How can an antibody grip a surface where greasy methionines and aromatic rings lie among histidines, acids and exposed backbone? It has to cover the nonpolar groups without leaving the polar ones stranded from water. That is the problem posed by this site on a type II toxin-antitoxin system RelE/ParE family toxin from Enterobacterales.

The target sequence is: MACYKLTEDAREDLREIKGFSLKQFGGLVARDYLAGMRVTLQHLAEMPHMGTDEAEDLLPGVWSFPYMSHAIYYRVVTEGITVIGIIHQSRLPRRLLNRER

The starting antibody Fv is: VH: DVQLQESGPSLVKPSQTLSLTCSVTGDSIRLGFWSWIRKFPGNRLEYMGYVQINGFTYYNPSLKSRISITRDTSKNQYYLDLNSVTTEDTATYYCANMVFDYWGQGTLVTVSA VL: DIVLTQSPATLSVTPGNSVSLSCRASQSVSRRLHWYQQKSHESPRLLIKYASTLESGIPSRFRGRGRGTRFRLSINSVETEDFGMYFCQQSLSGLLTFGGGTKLEIK

All structures here are modelled, and every effect on binding comes from a calculation on the interface, not from an experiment. H: and L: mark the binder's heavy and light chains, and residues without a prefix belong to the target. Numbering runs sequentially along each chain, not by an antibody scheme. Each step modifies the current lead, initially the starting design.

What do L:S91A and L:G94Y do together? In CDR-L3, L:S91 hydrogen-bonds to the E46 backbone and rests on M47, while L:G94 only grazes H49 and M50. The pair is predicted to bind worse and is dropped. No reliable pose emerges, so the lost hydroxyl and the added bulk both remain possible causes.

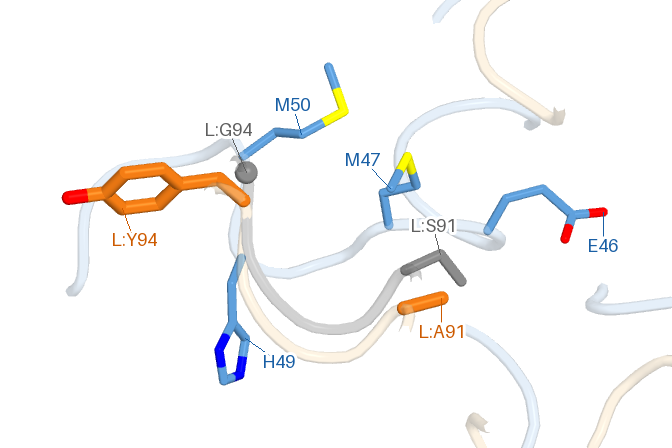
L:S91A and L:G94Y near E46, M47, H49 and M50, with old side chains gray, new ones orange and target residues blue. Each close-up shows one of several predicted models, with close polar atoms joined by dashes; a bond that most other predictions lack is treated as absent in the text.

How does H:I53T fare? This CDR-H2 isoleucine lies against Y67 and M68. With threonine, the design is predicted to bind worse. Its placement is uncertain, but a smaller, more polar side chain probably covers these hydrophobic neighbors less well.

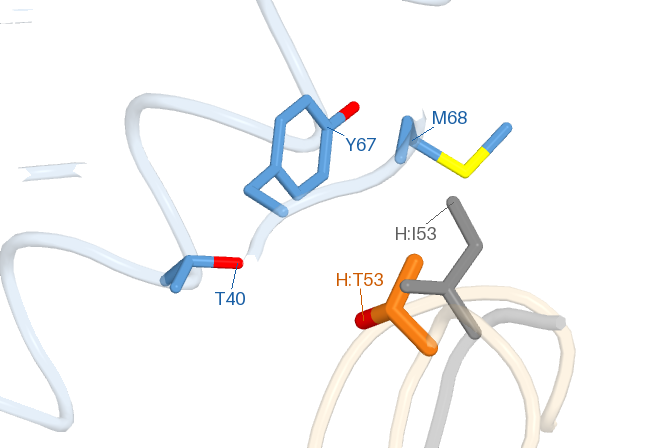
H:I53T with T40, Y67 and M68.

What if H:R30Y, H:Y50T and L:Y50D come together? H:R30 forms a salt bridge with D32, H:Y50 leans on M50, and L:Y50 contacts M1, A2 and E46. Worse binding is predicted, with no dependable pose. The combination removes a charge pair and two contacting rings and puts an acid near E46, any of which could be costly.

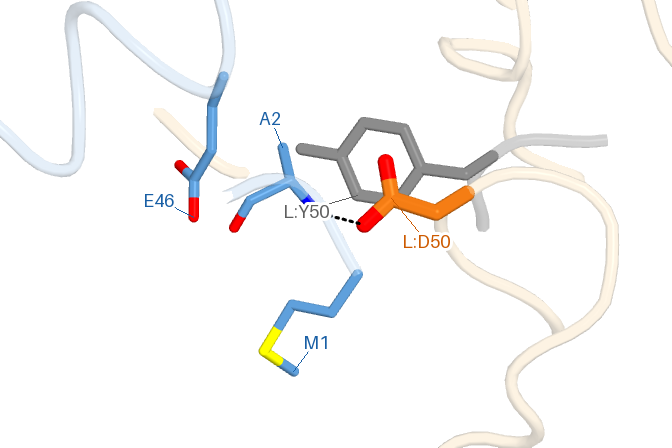
L:Y50D with M1, A2 and E46.

What about H:R30N alone? The substitution replaces the CDR-H1 arginine that pairs with D32. This variant is also predicted to bind worse. Its contacts are unresolved, though a short, neutral asparagine presumably cannot replace the attraction between opposite charges.

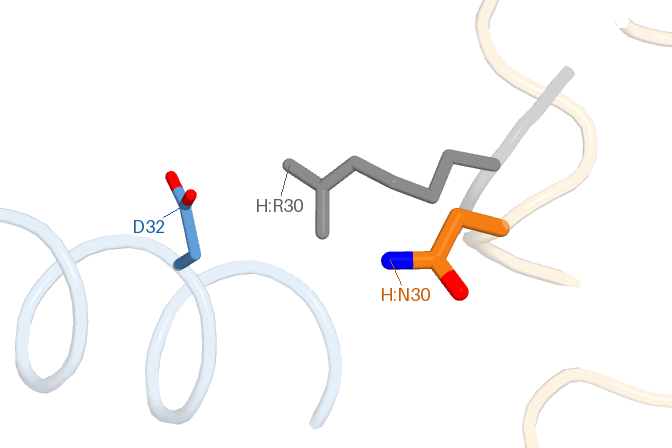
H:R30N beside D32.

How does L:L96F affect the interface? The leucine, in CDR-L3, sits against M47. Phenylalanine is predicted to bind worse and yields no trustworthy pose. Both residues are hydrophobic, which suggests that the ring's size or shape is the difficulty.

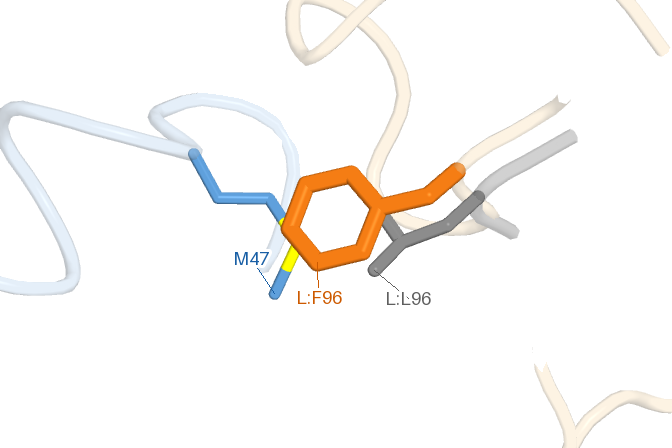
L:L96F beside M47.

What follows from the charge reversal L:R32E? This CDR-L1 arginine touches P48 and hydrogen-bonds to the backbone of A45, E46 and G80. The variant is predicted to bind worse, so the starting design remains the current lead. No pose is secure, but glutamate may be repelled by the backbone oxygens and the nearby acid E46.

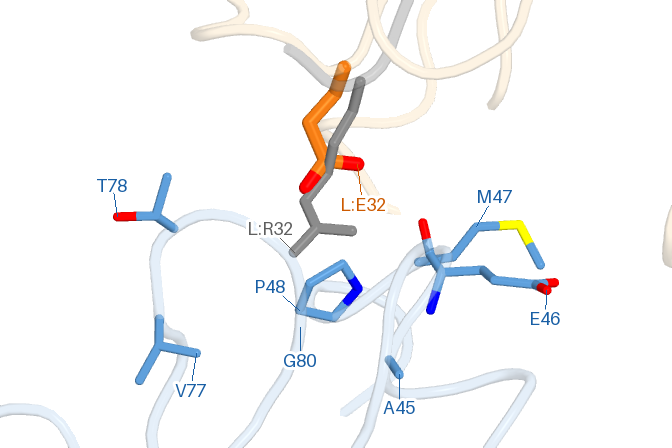
L:R32E laid onto the earlier design's pose, with A45, E46, P48 and G80.

What comes of pairing H:G55E with L:L92F? H:G55, in CDR-H2, has no lasting target contact, while L:L92 lies on H49 and bonds to it through its own backbone. The result is predicted to bind better and becomes the current lead. L:F92 keeps both interactions, H:E55 has no steady partner, and L:S91 loses its bond to E46. A ring may suit the histidine, but these contacts neither explain the gain nor assign it to one substitution.

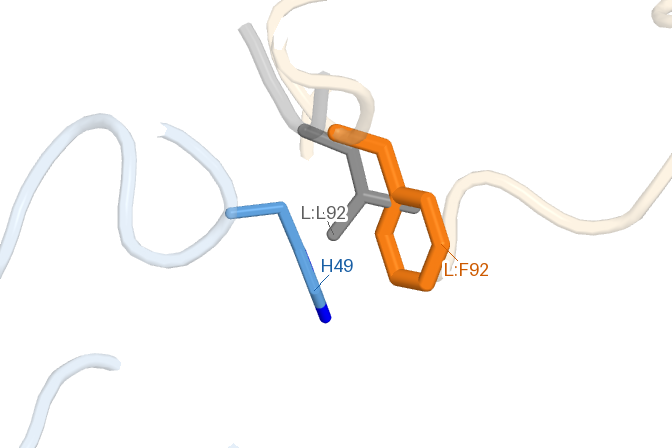
L:L92F beside H49.

How do H:F33V, L:Y50R and L:F92P act in combination? H:F33, in CDR-H1, nestles among T40, H43, M50 and F65. L:Y50, in CDR-L2, touches A2 and E46 and bonds to the latter's backbone, while L:F92 holds H49. The trio is predicted to bind far worse and cannot be placed reliably. Removing three aromatic rings probably strips away packing, and proline may also distort CDR-L3.

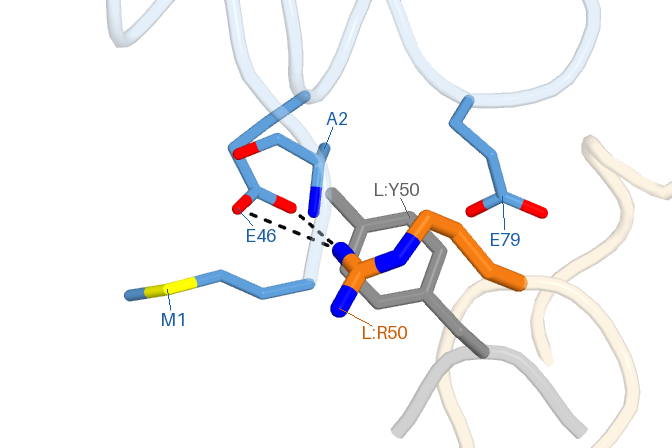
L:Y50R with M1, A2, E46 and E79.

And H:F33H with H:V99K? H:F33 occupies the same patch, and H:V99, in CDR-H3, just brushes E46 and M47. Predicted binding is far worse, with no convincing pose, and the current lead stands. A more polar ring and a new charge may both be poor company for methionines, though their effects cannot be separated.

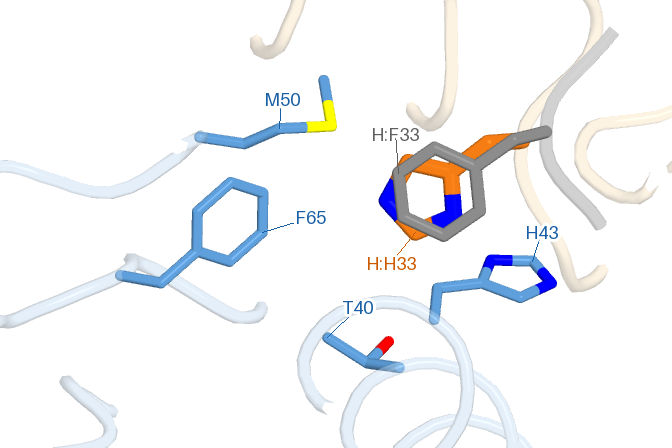
H:F33H with T40, H43, M50 and F65.

What does H:Q52Y change? The CDR-H2 glutamine rests on F65. Tyrosine is predicted to bind better and is carried forward. It packs against T40 and F65 and hydrogen-bonds to T40 and the P66 backbone, while H:F56 also reaches F65. A ring tipped with a hydroxyl seems well matched to a hydrophobic patch with polar edges.

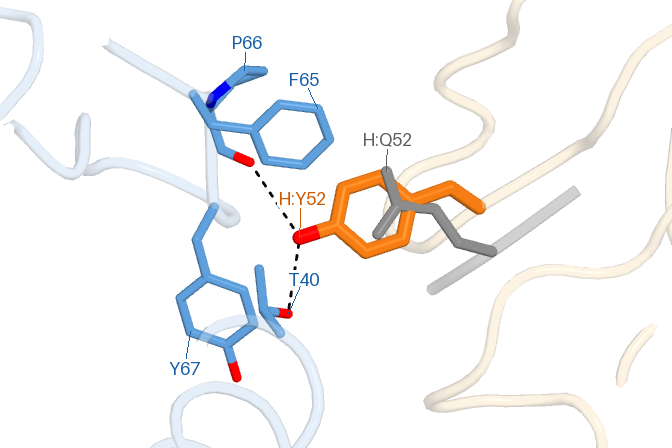
H:Q52Y with T40, F65, P66 and Y67.

What is the effect of H:F100R? This CDR-H3 phenylalanine makes no persistent contact with the target. The variant is predicted to bind far better and takes over as the current lead. Arginine has no steady contact either, but the pose shifts. H:L31 meets V39, and H:Y50 gains F65 and a hydrogen bond to the M50 backbone. Meanwhile H:M98 leaves H43, and the bonds from H:Y52 to P66 and from L:R32 to A45 disappear. The benefit appears indirect, perhaps through the way the loop seats the Fv.

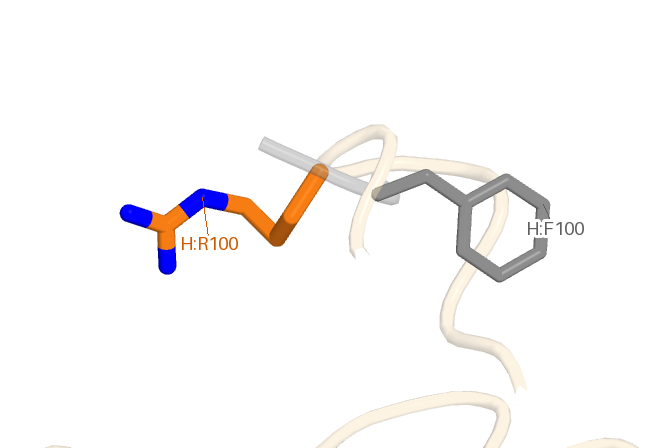
H:F100R, with no target residue close enough to draw.

How does H:Y50M compare? The CDR-H2 tyrosine now contacts M50 and F65 and bonds to the M50 backbone. Methionine is predicted to bind worse and is not kept. It retains only the packing against M50. Although H:F33 and H:Y47 pick up contacts, hydrogen bonds from H:Y52 to H43 and from L:Y50 to E46 vanish. Hydrophobic bulk alone apparently cannot stand in for the ring and its hydroxyl.

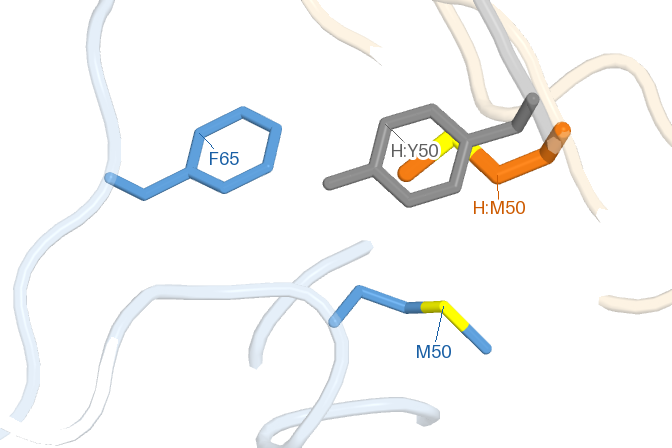
H:Y50M with the target's M50 and F65.

What happens with H:F56N, H:V99L and L:F92N? In the current lead, H:F56 lies on P66, H:V99 contacts E46 and M47, and the backbone of L:F92 bonds to H49. This design is predicted to bind better, and all three substitutions are kept. H:N56 touches F65 and P66, H:L99 extends its reach to H43, and L:N92 merely skims H49. H:F33 and L:L96 close onto M47, while H:N54 loses a bond to the M68 backbone. Fuller packing around M47 may outweigh the losses, but no single substitution can take the credit.

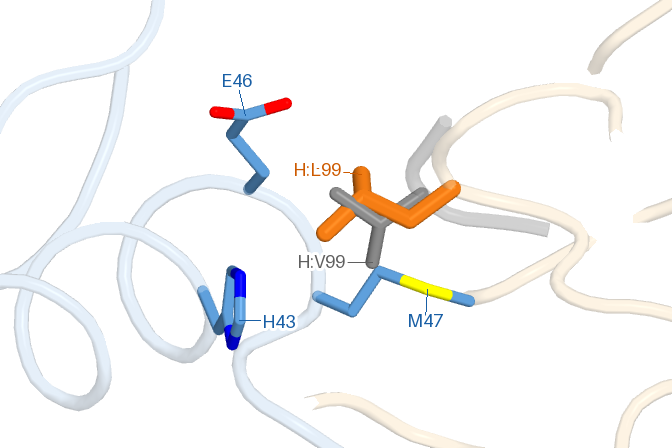
H:V99L with H43, E46 and M47.

Where do H:Y50I, L:R32A and L:S93N take the design? H:Y50 still holds M50 and F65. L:R32 now rests on P48 and H49 and bonds to the V77 backbone, while L:S93 hardly reaches H49. The combination is predicted to bind far worse and is discarded. Without a credible pose the cause is uncertain, though the earlier methionine result makes the lost tyrosine a suspect.

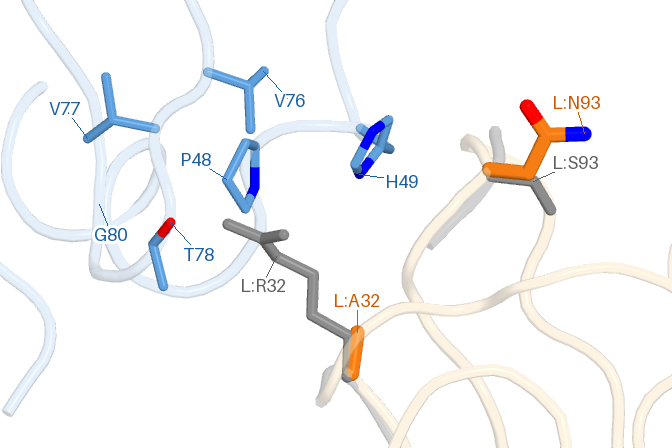
L:R32A and L:S93N laid onto the earlier design's pose, with P48, H49, V76 and V77.

What does L:R32T do on its own? The arginine again starts out touching P48, H49 and V77. Threonine is predicted to bind about as well, and the current lead is retained. L:T32 has no consistent target contact, and L:L96 slips off M47. The arginine's contacts therefore seem to matter little here, and the earlier glutamate penalty may reflect the added negative charge or the different pose.

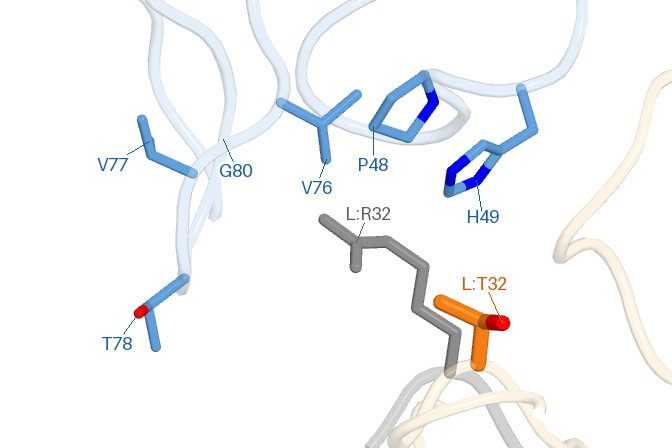
L:R32T with P48, H49, V76 and V77.

The best design overall carries H:Q52Y, H:G55E, H:F56N, H:V99L, H:F100R and L:L92N. It has a confidently modelled interface and is predicted to bind far better than the start.

Its sequence is: VH: DVQLQESGPSLVKPSQTLSLTCSVTGDSIRLGFWSWIRKFPGNRLEYMGYVYINENTYYNPSLKSRISITRDTSKNQYYLDLNSVTTEDTATYYCANMLRDYWGQGTLVTVSA VL: DIVLTQSPATLSVTPGNSVSLSCRASQSVSRRLHWYQQKSHESPRLLIKYASTLESGIPSRFRGRGRGTRFRLSINSVETEDFGMYFCQQSNSGLLTFGGGTKLEIK

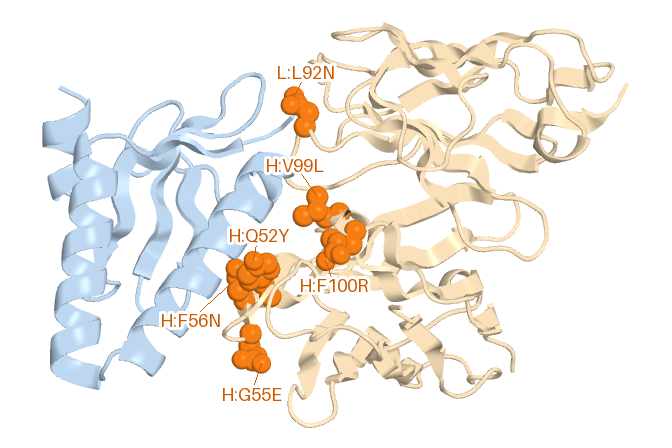
The final complex, with the target pale blue, the binder pale orange and side chains that differ from the start as orange spheres.

What, then, does this target want from a binder? The predictions favor an aromatic core over M50 and F65, formed by H:F33, H:Y50 and H:Y52, with the tyrosines adding hydrogen bonds to the M50 backbone, T40 and H43. Around it they favor aliphatic side chains: H:I53 against Y67 and M68, and L:L96 and H:L99 against M47. The evidence for H:F33 and H:L99 comes only from combined substitutions. Arginine at H:100 is strongly preferred to phenylalanine despite lacking a steady contact, while H:56, L:92 and L:32 can accept small polar residues.

The predictions argue against shrinking the core rings, making H:53 polar, placing phenylalanine at L:96 or putting an acid at L:32. They also favor arginine over asparagine at H:30 in the starting design, although its salt bridge to D32 is not among the final contacts.